# Editing a nanobody against ribosomal protein uL24

The starting design is a 124-residue nanobody that rests its CDR3 loop against large ribosomal subunit protein uL24 of Borreliella burgdorferi. All structures and outcomes here are computed, not measured.

Target sequence: MKTKLKIGDSVKILSGKDRGRIGKIASINRKKNKVIVESCNMVKKVIKARTPQEKGRIIDKEAAIDISNVMIFVKGTSSRLGIRFENNEKIRYLKKNGQRI

Starting design: EVQLLESGGGEVQPGGSLRLSCAASGFTFSSNRMSWYRQAPGKQREWVSTISKGGSTDYAESVKGRFTISRDNAKNTLYLQMSSLRAEDTAVYYCATRLLITDPDGWERDKDYWGQGTLVTVKP

Computed backbone of the complex, before any changes:
Amino acid sequence: MKTKLKIGDSVKILSGKDRGRIGKIASINRKKNKVIVESCNMVKKVIKARTPQEKGRIIDKEAAIDISNVMIFVKGTSSRLGIRFENNEKIRYLKKNGQRI
Amino acid sequence: EVQLLESGGGEVQPGGSLRLSCAASGFTFSSNRMSWYRQAPGKQREWVSTISKGGSTDYAESVKGRFTISRDNAKNTLYLQMSSLRAEDTAVYYCATRLLITDPDGWERDKDYWGQGTLVTVKP
């Protein structure tokens, strides 16, 4: 399945601990149907020390979110996306109101 | 392999002119915006100018009216015509683009690509 979402799109999280949160897509995996959304689905990752002088540490990092759990969010509106042709170009639009994005 | 190869740098007197070129390969040049950046000794790299795939141009305030960015899509070449050069224009000039790439695991991301740079020196 090929999503119409792109890197840089603002999306609304639809489920889980971040439900309702808005973030920008930082990365997409179209084969796995996953996205990374900035500041969403934060998990702790342990970085082990590599030398005796270096202390191990815990950092916060975004974990992948299934594409089905996000929806595009533009100008206060969340909607499914459609594709149409304008001037012989494919463009993306919000199905809810027809707005081109 | 993406490659950006700058040329045309050199020494010039104040008030002089230079034309920089950047030969691009390894990506679809005509479909991507292209930019010039510069880095003076001891300073952070700064944006100079950008040209869109459609030919629209934009410039840093410090170079407006003196520099002209252009592209030749048939030759995959980006240009920067510099005139009325000043000492503060002395820098290494870099050709740059940002491309969407996909890693082996299928994750898409934007990646910045830079040339090695060409030195422009405006003599005192």

Numbering runs sequentially along each chain, without an antibody scheme, and residues belong to the binder unless labelled as target residues.

Trp107 lies against a patch formed by target Ser27, Ile28, Asn29, Lys34, Val35, Ile36 and Ala64. Glu108 pairs its backbone with that of target Ile28, makes a backbone hydrogen bond to target Ser27 and forms a salt bridge with target Arg30. Asp105 has a backbone hydrogen bond to target Asn29, and Leu100 leans on target Ile7.

## Met100, Phe107 and Trp108

With methionine in place of Leu100, phenylalanine in place of Trp107 and tryptophan in place of Glu108, the prediction is much weaker binding. No reliable pose emerges. The edits shrink the central aromatic side chain and remove the charge facing target Arg30, but their effects cannot be separated. The starting design is retained.

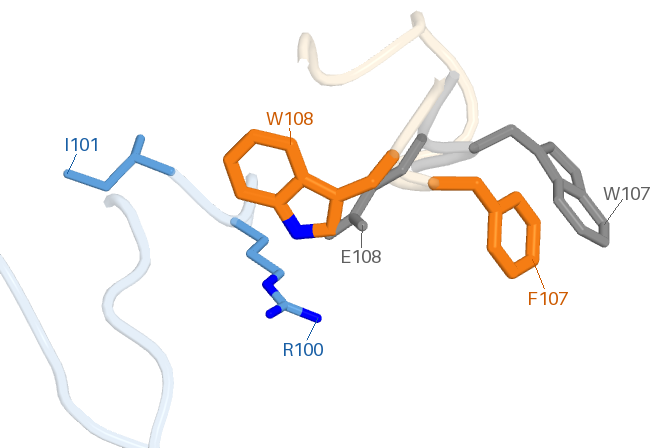
Phe107 and Trp108 near target Arg100 and Ile101, with the previous binder overlaid on the new pose (old side chains gray, new ones orange, target residues blue). Only one of the repeated predictions is pictured each time, with dashes for its possible hydrogen bonds; the text goes by what most predictions agree on, which may be fewer bonds.

## Ile29

If isoleucine is introduced in place of Phe29, predicted binding stays about the same. Neither side chain at this CDR1 position keeps contact with the target, and the edit is not kept.

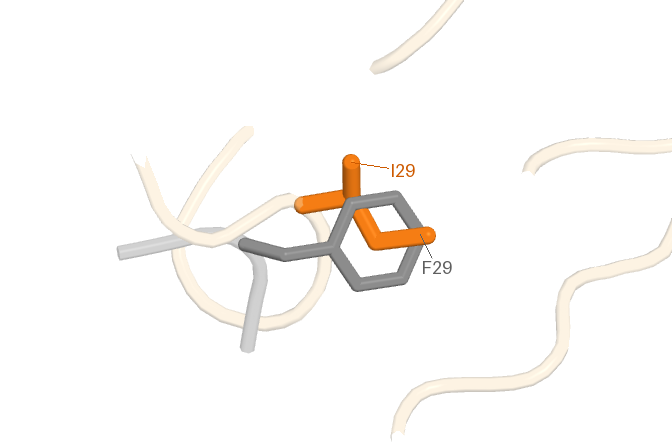
Isoleucine in place of Phe29, with no target residue nearby.

## Ala105, Glu107 and Tyr109

The design with alanine in place of Asp105, glutamate in place of Trp107 and tyrosine in place of Arg109 is modelled to engage the target far less strongly than the best design so far. It cannot be placed with confidence and is dropped. Putting a charge where tryptophan covers a partly hydrophobic patch is a plausible cause, though not isolated here.

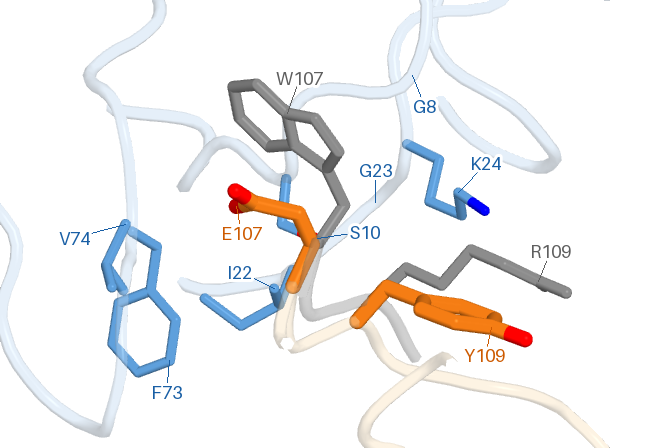
Glu107 and Tyr109, with the previous binder overlaid, near target residues including Ile22, Lys24 and Phe73.

## Leu107

The expectation for leucine in place of Trp107 is a large loss of binding. This edit alone leaves the nanobody without a settled pose, so tryptophan stays. Hydrophobicity is apparently insufficient: the patch probably needs the broad, flat indole ring.

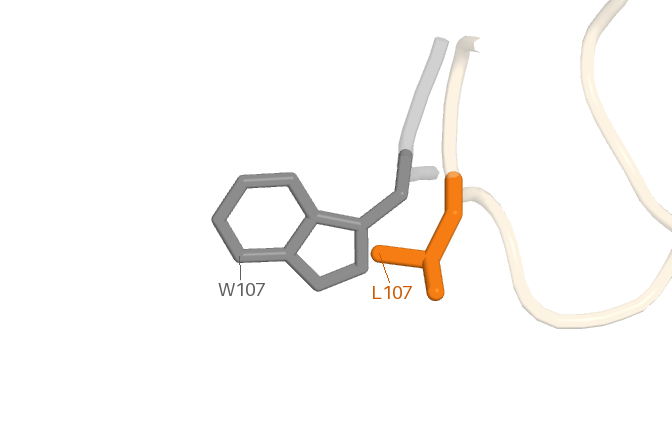
Leucine in place of Trp107, with the previous binder overlaid and no target residue nearby.

## Gly105

If glycine is introduced in place of Asp105, binding is predicted to improve. The backbone hydrogen bond to target Asn29 persists, so the contacts do not explain the gain. Glycine may let the loop turn with less strain. This becomes the best design so far.

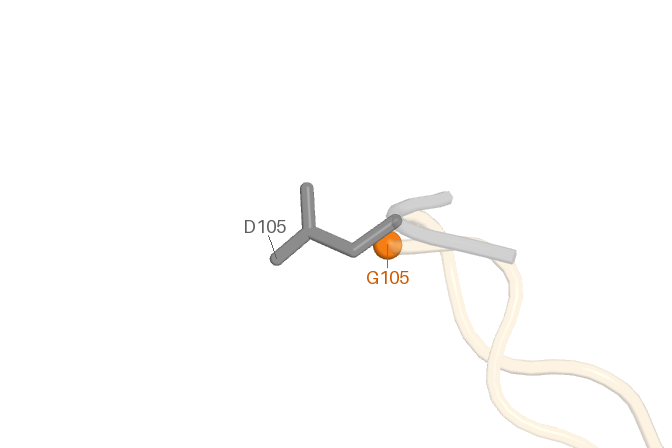
Glycine in place of Asp105, with no target residue close enough to draw.

## Pro112

The design with proline in place of Asp112 is computed to engage the target about as strongly as the best design so far. Neither residue holds a contact in this pose. Leu100 gains packing against target Ile7, and Arg109 against target Ser27, without evident benefit. Asp112 is retained.

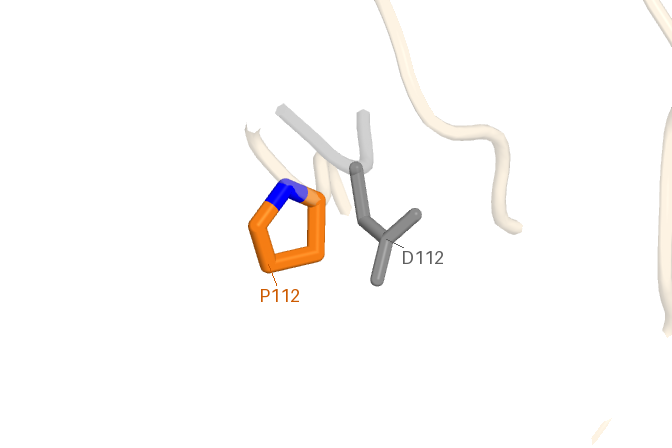
Proline in place of Asp112, with no target residue nearby.

## Tyr104

The prediction is that tyrosine in place of Pro104 probably weakens binding. Position 104 has no lasting contact either way, and Leu100 gains packing against target Ile7, so the contacts offer no explanation. Proline may help shape the loop, and it stays.

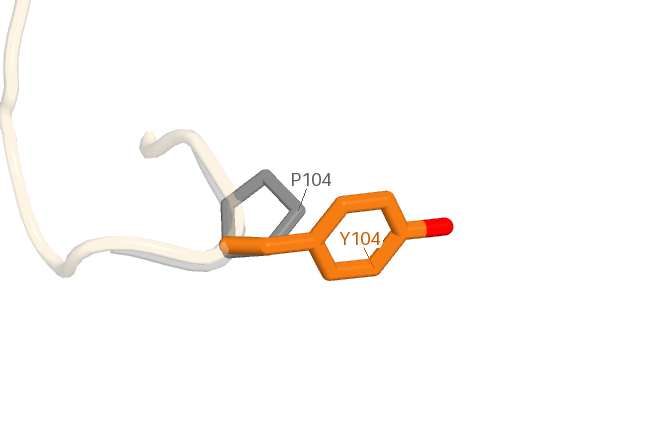
Tyrosine in place of Pro104, with no target residue nearby.

## Ser58, Gly109 and Tyr110

If the binder takes serine in place of Asp58, glycine in place of Arg109 and tyrosine in place of Asp110, binding is expected to weaken. Position 58 in CDR2 makes no stable contact, and position 109 only grazes the target before and after. Tyr110 packs against target Ile7, which the aspartate merely brushes. These contacts do not account for the loss, and the design is set aside.

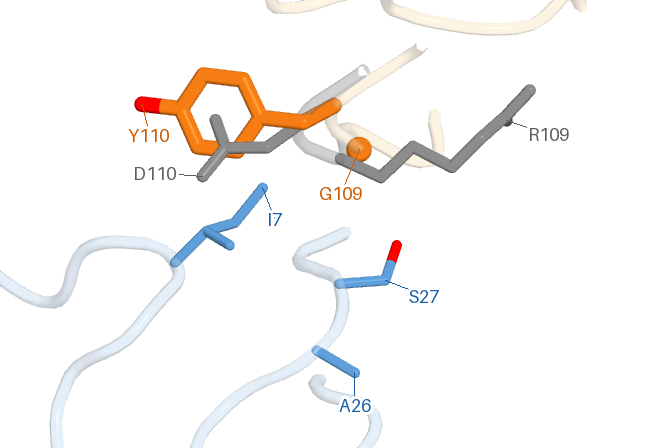
Gly109 and Tyr110 beside target Ile7, Ala26 and Ser27.

## Gly109, Ile111 and Pro112

The design with glycine in place of Arg109, isoleucine in place of Lys111 and proline in place of Asp112 is modelled to engage the target more strongly than the best design so far. The nanobody shifts. Where Asp112 has no steady partner, Pro112 sits against target Ala26 and Glu62 and makes a backbone hydrogen bond to target Lys61. Gly109 and Ile111 touch the target only lightly.

The framework also gains contacts: Gln3 hydrogen-bonds to target Arg57, Tyr37 hydrogen-bonds to target Glu38, and Gln44 meets target Arg21. Glu108 loses its bond to target Ser27 and its packing against target Arg30, but keeps the salt bridge.

Since proline alone changes little, it probably needs one or both accompanying edits to reach this site. All three are carried forward.

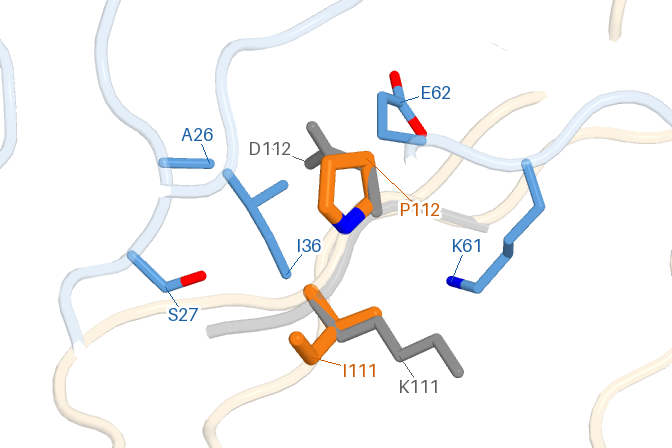
Pro112 and Ile111, with the previous binder overlaid, beside target Ala26, Ser27, Ile36, Lys61 and Glu62.

## Ala98, Ser106 and Thr107

With alanine in place of Arg98, serine in place of Gly106 and threonine in place of Trp107, the expectation is much weaker binding. No dependable pose remains, and the design is dropped. Losing the indole could suffice, judging from Leu107, but the edits also remove the arginine that rests on target Ala26 and forms a salt bridge with target Glu38.

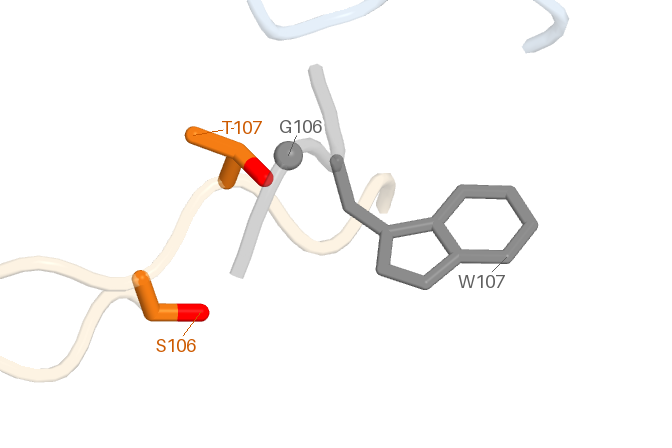
Thr107 and Ser106, with the previous binder overlaid and no target residue nearby.

## Asp112

If aspartate returns in place of Pro112, predicted binding falls sharply. The ring that packs against target Ala26 and Glu62 is gone, and the pose becomes uncertain. Repulsion from target Glu62 may contribute. Proline, dispensable in the earlier pose, appears important alongside Gly109 and Ile111 and is kept.

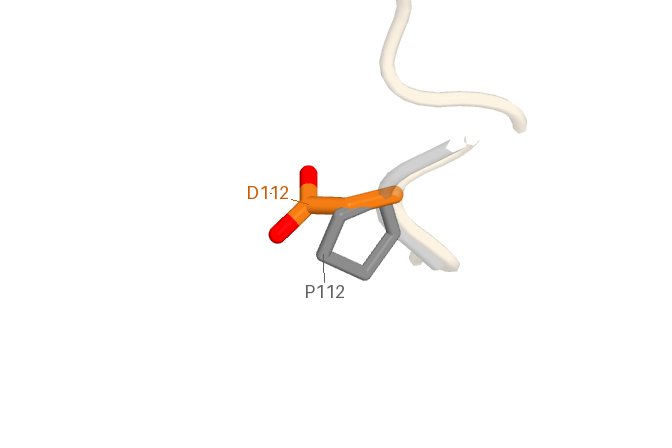
Aspartate in place of Pro112, with the previous binder overlaid and no target residue nearby.

## Asp108, Ala109 and Ile112

The design with aspartate in place of Glu108, alanine in place of Gly109 and isoleucine in place of Pro112 is computed to engage the target far less strongly than the best design so far. It finds no convincing pose and is discarded. A shorter reach toward target Arg30, less backbone freedom at 109 and loss of the proline ring could each contribute.

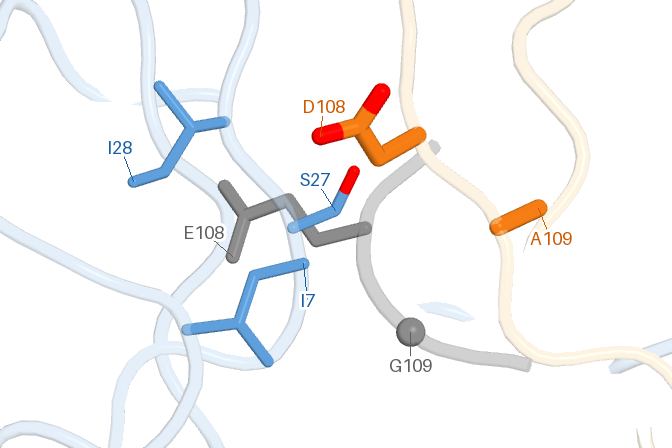
Asp108 and Ala109, with the previous binder overlaid, near target Ile7, Ser27 and Ile28.

## Tyr110

The prediction is that tyrosine in place of Asp110 strengthens binding. The backbone hydrogen bonds to target Ala26 and Ser27 remain, and tyrosine adds packing against target Ile7. Covering this hydrophobic side chain seems to outweigh losing the Gln3 and Tyr37 hydrogen bonds and the contact between Arg98 and target Ala26.

This becomes the best design so far. The earlier loss with Tyr110 may reflect its companion edits or the different pose.

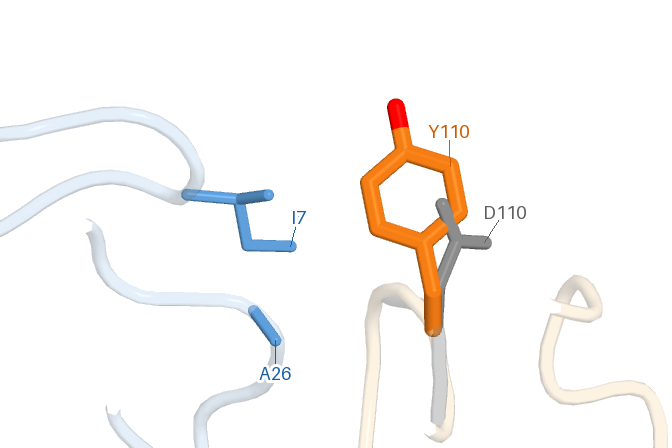
Tyrosine in place of Asp110, beside target Ile7 and Ala26.

## Asp112 alongside Tyr110

If aspartate is now introduced in place of Pro112, binding is expected to weaken greatly. Proline here rests against target Ala26, Ile36 and Glu62, and with aspartate the nanobody has no well-defined placement. Tyr110 apparently cannot compensate, so proline stays.

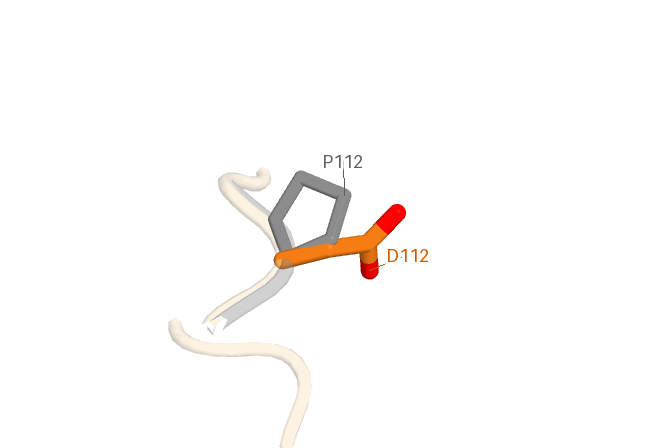
Aspartate in place of Pro112, with the previous binder overlaid and no target residue in drawing range.

## Arg109, Leu110 and Asp112

The design with arginine in place of Gly109, leucine in place of Tyr110 and aspartate in place of Pro112 is modelled to engage the target far less strongly than the best design so far. Arg109 packs against target Ser27. Leu110 still covers target Ile7 but lacks the backbone hydrogen bonds of Tyr110, and position 112 disengages.

The pose shifts, restoring starting contacts of Leu100 and Glu108. Meanwhile Gln44 leaves target Arg21, and the salt bridges from Arg45 to target Asp60 and from Arg98 to target Glu38 break. Asp112 alone could explain a loss this large. None of the edits is kept.

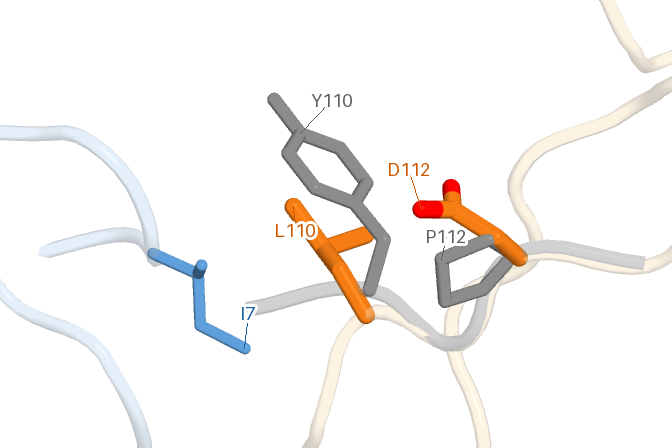
Leu110 and Asp112, with the previous binder overlaid and target Ile7 shown.

## Asn112

The expectation for asparagine in place of Pro112 is weaker binding. Asparagine keeps the backbone hydrogen bond to target Lys61 and both touches and hydrogen-bonds to target Glu62, but loses the packing against target Ala26 and Ile36.

Elsewhere, Tyr37 gains a hydrogen bond to target Glu38, and Gln116 to the backbone of target Ile58. However, the Arg98 salt bridge breaks, and Glu1 approaches the like charge of target Glu54. The new polar contacts seem a poor substitute for proline's nonpolar ring, and the edit is not kept.

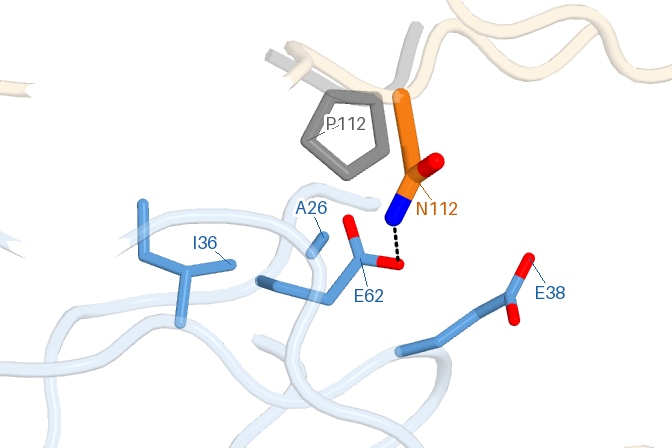
Asparagine in place of Pro112, beside target Ala26, Ile36, Glu38 and Glu62.

## Gly105, Gly109, Tyr110, Ile111 and Pro112 together

Best design overall: EVQLLESGGGEVQPGGSLRLSCAASGFTFSSNRMSWYRQAPGKQREWVSTISKGGSTDYAESVKGRFTISRDNAKNTLYLQMSSLRAEDTAVYYCATRLLITDPGGWEGYIPYWGQGTLVTVKP

With these five CDR3 edits, the nanobody is predicted to bind far better than the starting design, through an interface modelled with moderate confidence. The framework takes part as well: Leu5 and Gln116 lie against target Arg57, Gln44 against target Arg21, and Trp114 against target Met42 and Glu62.

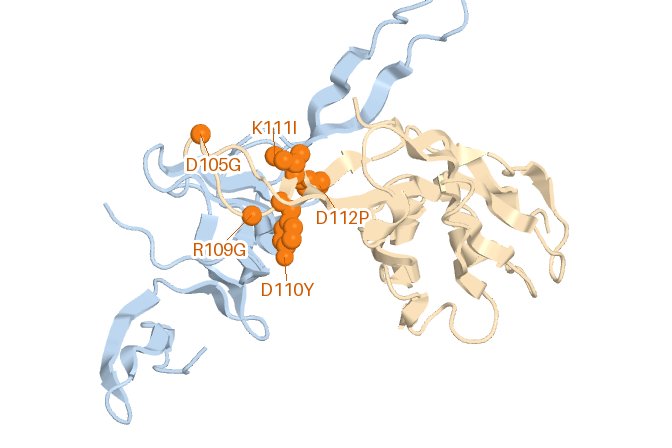
The final complex, with the target pale blue, the binder pale orange and side chains that differ from the start as orange spheres.

The predictions favor a CDR3 that hydrogen-bonds along target Ala26 to Asn29 while covering the neighboring nonpolar surface. That means tryptophan at 107, tyrosine at 110 over target Ile7, and proline at 112 against target Ala26, Ile36 and Glu62. Glycine is favored at 105, and Gly109 and Ile111 are supported only as a group with Pro112. Glu108, Arg98 and Arg45 complement the charges of target Arg30, Glu38 and Asp60, respectively, although none is tested alone.

The predictions argue most clearly against a smaller side chain at 107 and, once position 112 meets the target, against exchanging its proline for asparagine or especially aspartate.